# Minibinder design against sporulation initiation phosphotransferase F

The target is sporulation initiation phosphotransferase F from Alphaproteobacteria.

Target sequence: MKAGAHLLLVEDEPVAAKMLSRILSLEGFRVSTAPDGVAALEQLADESPDALITDLKMPRGGGGDLVRDARALHADLPIVVITGYFTSDVERELKELGVATILLKPVALSDLIDAIKNALPPAGD

Starting binder sequence: SKEVEELKKLLENKDMKELGKLFKKYIKEGDEGKEIIFEFLRQLPDEDLEEIFESLDDPEIMVIFFQIYYNVRKERR

Co-folded model of the target and the binder:
């Protein structure tokens, strides 16, 4: 594994962002956070993380639009989506955009960590 | 519950060592013990939850916090 694969976590709730960042850091990841899709895209324009983790239900422009725009910026970026519910149209769009995993709530934490690890390339060293 | 009130008193006193010991005891009791922890945590303000989470990094506690934020509290917001 790259020393501290870099994750961009898009989470609009600050306490949730801090908690999940802590959990992922304990798993060995380096975590950057963004509170919404606009902030996330600004970071993605500057550099590519090793994976993007986002929730579709964000009130200030999130989810599906973020995934589309992130894919436009980074053709091969692994994207993990966490969501409560979505329509078949949204599911189809996410699959067409090559989302690595869609996790439906309720989500086991182990399943989230596994999805992230499976989306990342194998350790190079 | 009586167990939840004991946990609240330990938090008020910032006795994080004893709080952690009770969490470990309740986790060993299985689902019933985990429900006590969940009941205690879900009623706390975010500042207290953050403090507890930073002082306790037990995998079972992480599951409970994830449940609160991604599977319960965040859905209700």
């Amino acid at each position: 594994m790259k020393a501290g694969a870099h994750l961009l976590l898009v989470e609009d709730e600050p306490v949730a962002a801090k908690m999940l960042s802590r959990i992922l850091s304990l798993e060995g990841f380096r975590v950057s956070t963004a509170p919404d899709g606009v902030a996330a895209l600004e970071q993605l324009a500057d550099e590519s993380p090793d994976a993007l983790i986002t929730d579709l239900k964000m009130p200030r422009g999130g989810g599906g639009d973020l995934v589309r725009d992130a894919r436009a910026l980074h053709a091969d970026l692994p994207i993990v989506v966490i969501t409560g519910y979505f329509t078949s149209d949204v599911e189809r769009e996410l699959k067409e955009l090559g989302v690595a995993t869609i996790l439906l709530k309720p989500v086991a934490l182990s399943d989230l960590i596994d999805a992230i690890k499976n989306a990342l390339p194998p350790a190079g060293d | 519950s009586k167990e939840v009130e004991e946990l609240k008193k330990l938090l008020e006193n910032k006795d994080m060592k004893e709080l952690g010991k009770l969490f470990k005891k309740y986790i060993k009791e299985g689902d019933e013990g985990k429900e006590i922890i969940f009941e205690f945590l879900r009623q706390l303000p975010d500042e207290d939850l953050e403090e507890i989470f930073e002082s306790l990094d037990d995998p079972e506690i992480m599951v409970i916090f994830f449940q609160i934020y991604y599977n319960v509290r965040k859905e209700r917001r």

All structures and changes in binding described here are computed predictions, not measurements.

## Binder helix 4 and the aromatic residues of helix 5

The first variant makes two edits to the starting binder, which is the initial template: F53D and K74G. F53 packs against target M19, R22 and I23, while K74 forms salt bridges with target E11, D12 and D55. Predicted binding is reduced, and the model cannot place the binder reliably. A charge on a largely nonpolar patch and the loss of the lysine's ion pairs could each be responsible.

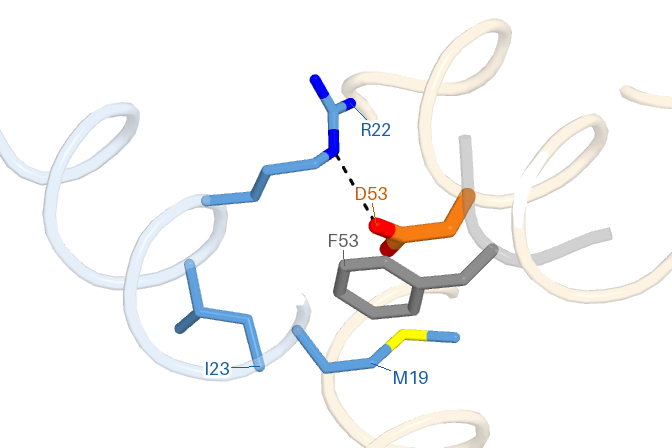
F53D beside target M19, R22 and I23, with the old side chain in gray, the new one in orange and target residues in blue. Each close-up shows one of several predicted models, with close polar atoms joined by dashes; a bond that most other predictions lack is treated as absent in the text.

Y70F removes the hydroxyl from a tyrosine that lies against target L20 and hydrogen-bonds to target E11 and the K105 backbone. Computed binding is essentially unchanged. The ring still meets L20, both hydrogen bonds disappear, and binder E54 gains a salt bridge to target K18. The hydroxyl seems dispensable.

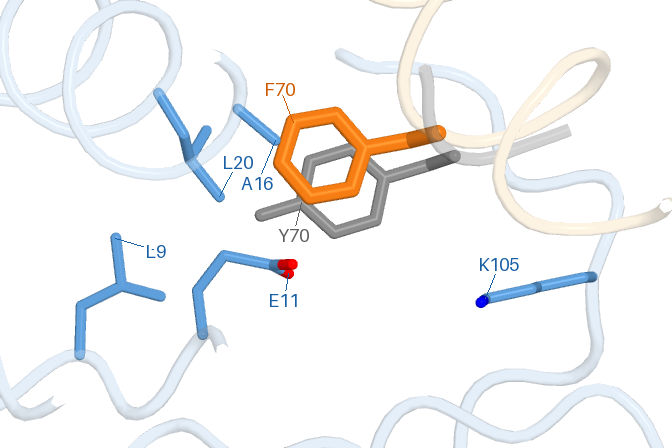
Y70F with target L9, E11, A16, L20 and K105.

F66W enlarges a ring that rests on target V107, L109 and L112. The modelled interaction is about as strong as before. The binder shifts, bringing the tryptophan onto target A16, M19 and L20, while binder Y70 leaves L20 and binder V63 reaches target I23. The extra bulk apparently trades one set of contacts for another.

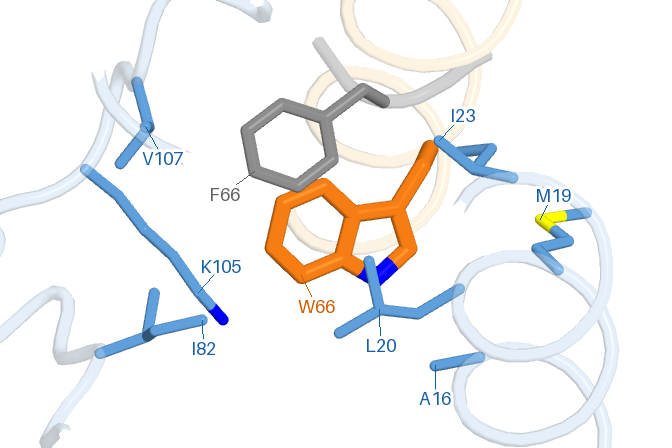
F66W among target A16, M19, L20, I23, I82, K105 and V107.

Y69F is paired with R77H. Y69 covers target E13, V15, A16 and M19, whereas R77 only grazes E13. Predicted binding holds level. F69 keeps the nonpolar contacts but loses E13, and H77 finds no lasting partner, suggesting that neither the hydroxyl nor the arginine is essential.

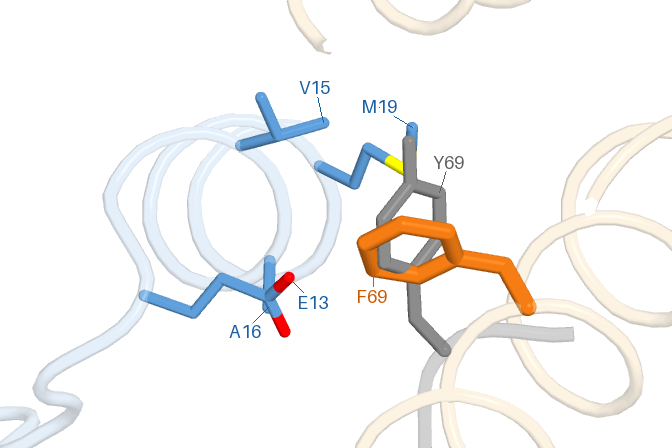
Y69F with target E13, V15, A16 and M19.

Another variant combines Y69F, on the same patch, with L49F, where the leucine just brushes target M19. Computed binding goes down, and no dependable pose emerges. Because Y69F is tolerated alongside R77H, suspicion falls on the larger side chain at 49, although that edit is not tested alone.

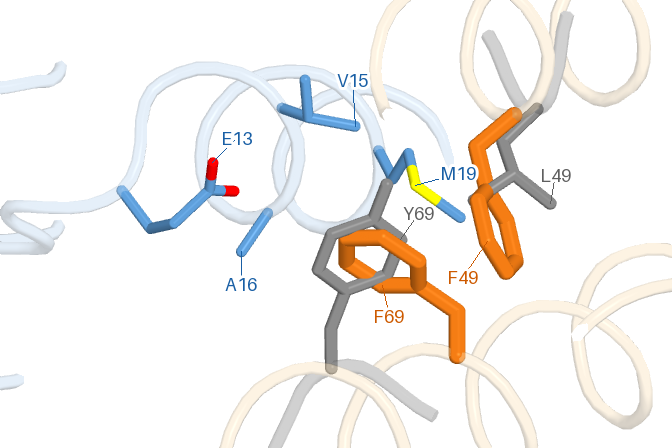
Y69F and L49F, with target E13, V15, A16 and M19.

E54R reverses the charge of a residue in marginal contact with target R22. This edit is expected to hurt, so the starting binder remains the template. The arginine sits near target K18, and repulsion is a likely cost when it points toward this positive patch.

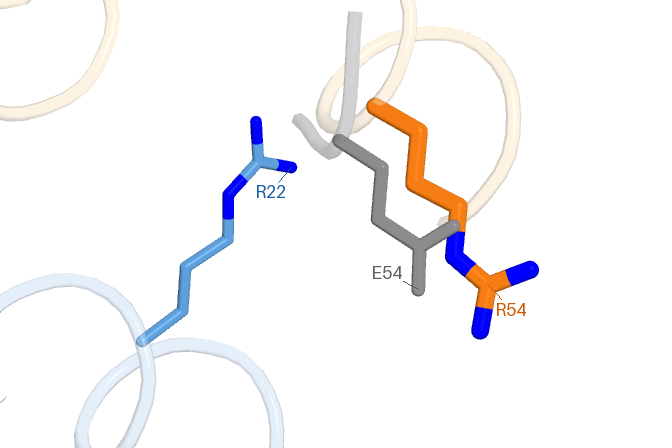
E54R near target R22.

## The target's K105–L109 stretch and M19

Q67E and Y70Q come together. Q67 has no stable contact, and Y70 engages target E11, L20 and K105. Predicted binding is improved, and this variant becomes the template. E67 hydrogen-bonds to the backbone of target L109, while Q70 lies against target P106 and V107 and bonds to the V107 backbone, a role binder N71 gives up. Binder P59 also reaches target L26, and binder F66 reaches target A16. Polar side chains plausibly suit the exposed backbone here, but the credit cannot be divided between the edits.

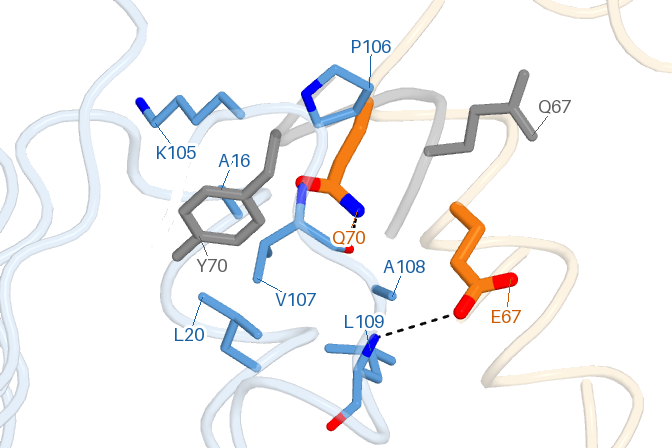
Y70Q and Q67E with target A16, L20 and K105 through L109.

F65N puts a small amide in place of a ring packed on target M19. The modelled interaction gets much weaker. N65 makes no sustained contact with the target. With no other edit involved, the result suggests that nonpolar cover from this position is important, even though the ring has so narrow a footprint.

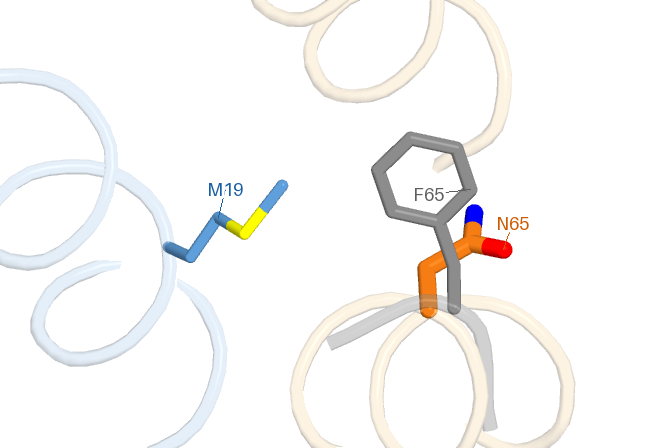
F65N beside target M19.

The next variant carries E50K, F53I and E67I. E50 touches target V15 and forms a salt bridge with target K18, F53 covers target M19, R22 and I23, and E67 bonds to the target L109 backbone. Computed binding falls sharply, leaving the binder's placement uncertain. Each edit has a possible cost: like charges meet at K18, a broad ring is lost, and isoleucine's side chain cannot hydrogen-bond. The template is kept.

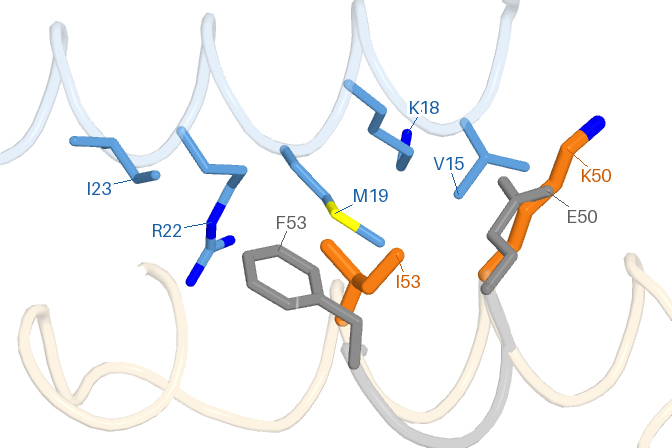
F53I and E50K with target V15, K18, M19, R22 and I23.

## The C-terminal part of binder helix 5

R73L replaces an arginine that forms a salt bridge with target E13. Predicted binding goes up, and the edit enters the template. Leucine packs against E13, while binder Y69 loses a hydrogen bond to that residue. An exposed salt bridge often yields little net energy, so a helix-friendly side chain covering the glutamate's carbon atoms may be the better fit.

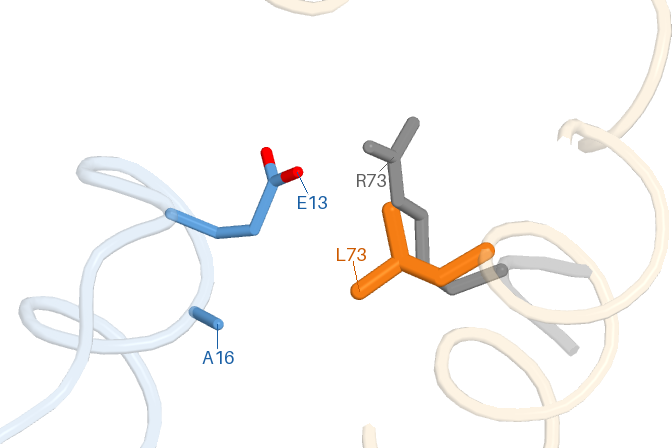
R73L with target E13 and A16.

E67R, Y69G and L73G are made at once. E67 bonds to the target L109 backbone, Y69 lies over target V15, A16 and M19, and L73 rests on target E13. Predicted binding is greatly reduced, with no trustworthy model of the complex. The glycines remove packing surface and may loosen the helix, while arginine cannot accept a backbone hydrogen bond as glutamate can. Their separate effects are unknown.

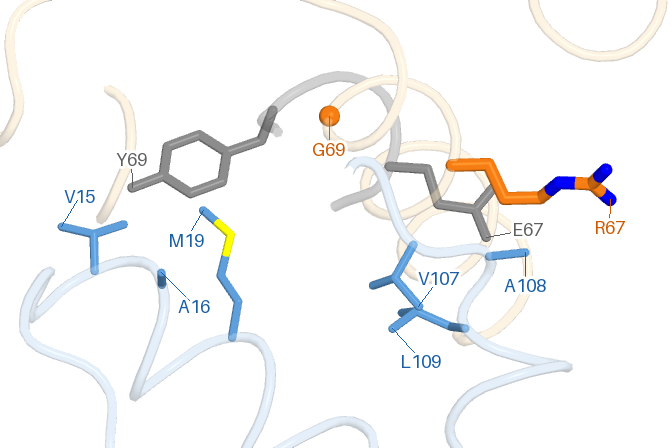
Y69G and E67R laid onto the template's pose, with target V15, A16, M19, V107, A108 and L109.

K74L changes a lysine that, in the current template, no longer has a steady target partner. The modelled interaction gets stronger, and this edit is carried forward. L74 packs on target P106, and binder E67 now packs against target L109. The likely gain comes from turning an idle charge into nonpolar contact with the proline ring.

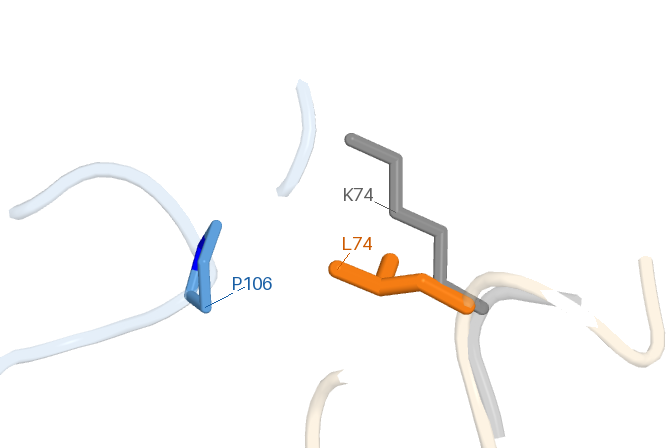
K74L beside target P106.

E35R accompanies Y69W. E35, in binder helix 3, has no regular contact with the target, while Y69 packs on target V15, A16 and M19 and here also bonds to the A16 backbone. Computed binding goes far down, and neither edit is kept. W69 retains the packing without the hydrogen bond, R35 makes no contact, and binder E67 loses its packing on target L109. These changes hardly explain so large a drop. The indole may be too bulky, but an effect of E35R on the binder itself cannot be excluded.

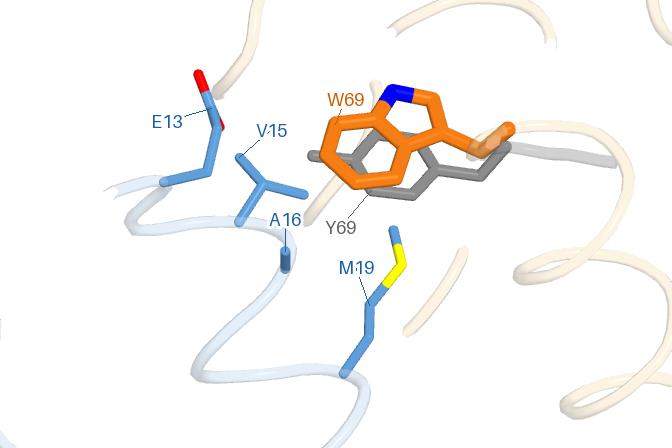
Y69W with target E13, V15, A16 and M19.

## Along the target helix from V15 to E27

L49V, P59Y and R77Q form one variant. L49 lightly touches target M19, P59 packs on target L26, and R77 has no consistent contact. The combination is expected to help and becomes the template. Y59 spreads over target I23, L26 and E27 and hydrogen-bonds to E27, and binder V63 gains contact with I23. V49 only skims target V15 and M19, as Q77 does target K57. The tyrosine's wider reach is the most plausible source of the gain, though no variant isolates it.

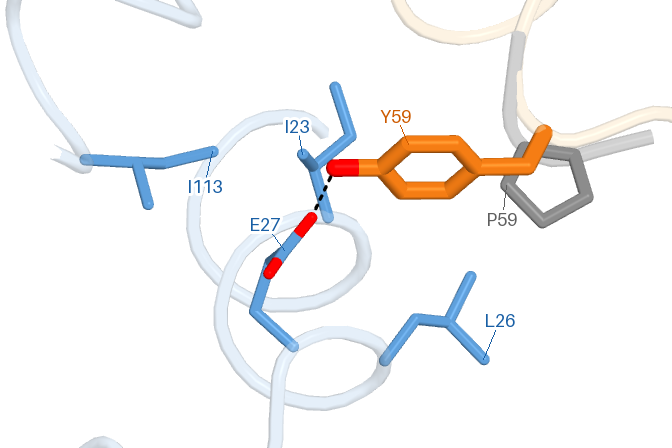
P59Y with target I23, L26, E27 and I113.

D46E, E54R and Y69H follow. D46 sits near the like charge of target E13, E54 grazes target R22, and Y69 covers target V15, A16 and M19. Predicted binding shows no clear change, so the template stands. E46 brushes V15, and H69 keeps only M19, suggesting that a smaller ring can serve. R54 now has no steady target contact, which may explain why its earlier penalty is not evident, although the other edits could mask it.

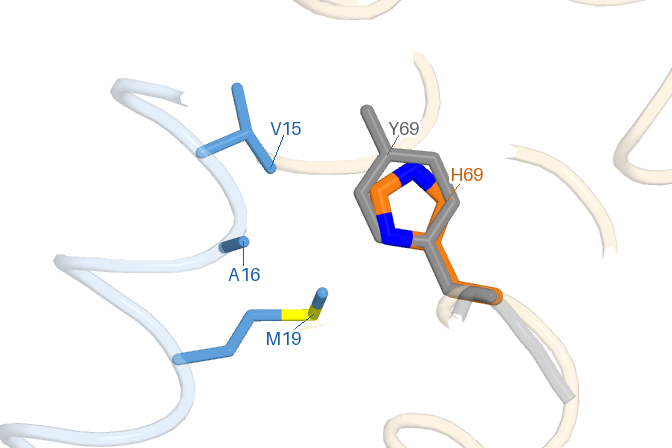
Y69H with target V15, A16 and M19.

L56T alters a binder loop residue that lies at the fringe of target R22. Computed binding stays about the same, and the edit is not retained. A hydrogen bond involving backbone appears between T56 and R22, and binder M62 picks up target I23. These peripheral gains seem to add little.

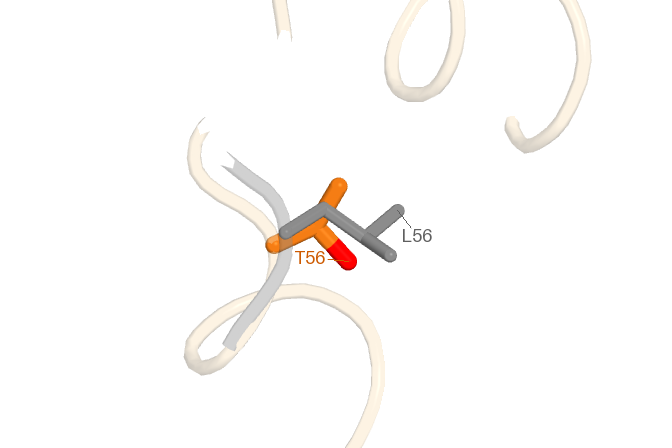
L56T, with no target residue close enough to be drawn.

F53M, L56K and F66L are combined. F53 packs on target M19, R22 and I23, L56 is just within reach of R22, and F66 now spans target A16, M19, L20, I23 and L109. The modelled interaction becomes far weaker, and the binder has no well-defined position. Losing both central rings may leave the hydrophobic surface poorly filled, and lysine adds positive charge near R22, but no single edit can be blamed.

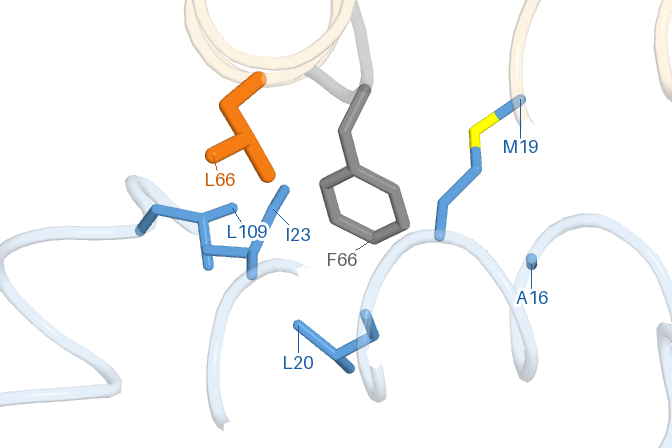
F66L laid onto the template's pose, with target A16, M19, L20, I23 and L109.

## The resulting interface

The best design carries L49V, P59Y, Q67E, Y70Q, R73L, K74L and R77Q. Its predicted binding is greatly improved over the start, and its interface is modelled with confidence.

Final binder sequence: SKEVEELKKLLENKDMKELGKLFKKYIKEGDEGKEIIFEFLRQLPDEDVEEIFESLDDYEIMVIFFEIYQNVLLERQ

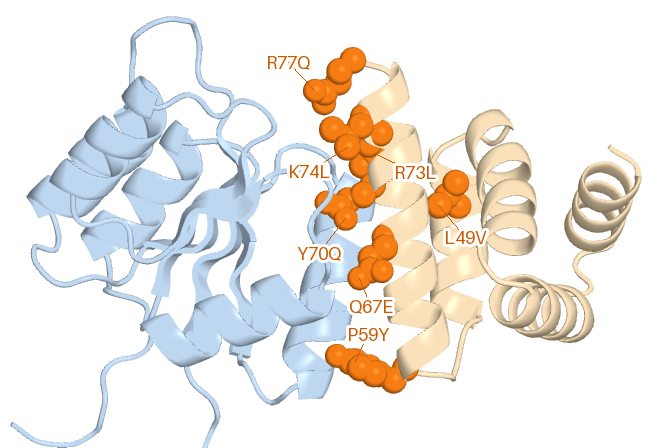
The whole final complex, with the target in pale blue, the binder in pale orange and side chains that differ from the start as orange spheres.

The predictions favor an aromatic core over target V15, A16, M19, L20, I23 and L109, supplied by binder F53, F65, F66 and Y69. The evidence is most direct for F65. Tryptophan is tolerated at 66, and phenylalanine or histidine can be at 69, depending on the accompanying edits.

Around that core, the predictions favor leucines at binder 73 and 74 against target E13 and P106. The favored combinations also place E67 and Q70 where they can hydrogen-bond to the backbone of target L109 and V107, and Y59 against target I23, L26 and E27. Binder E50 supplies a complementary charge for target K18.

The clearest things to avoid are a small polar residue at binder 65 and positive charge directed at target K18. Variants with multiple edits also argue, less directly, against removing the ring at 53 or 66, placing glycine in helix 5, and adding bulk at 49 or 69.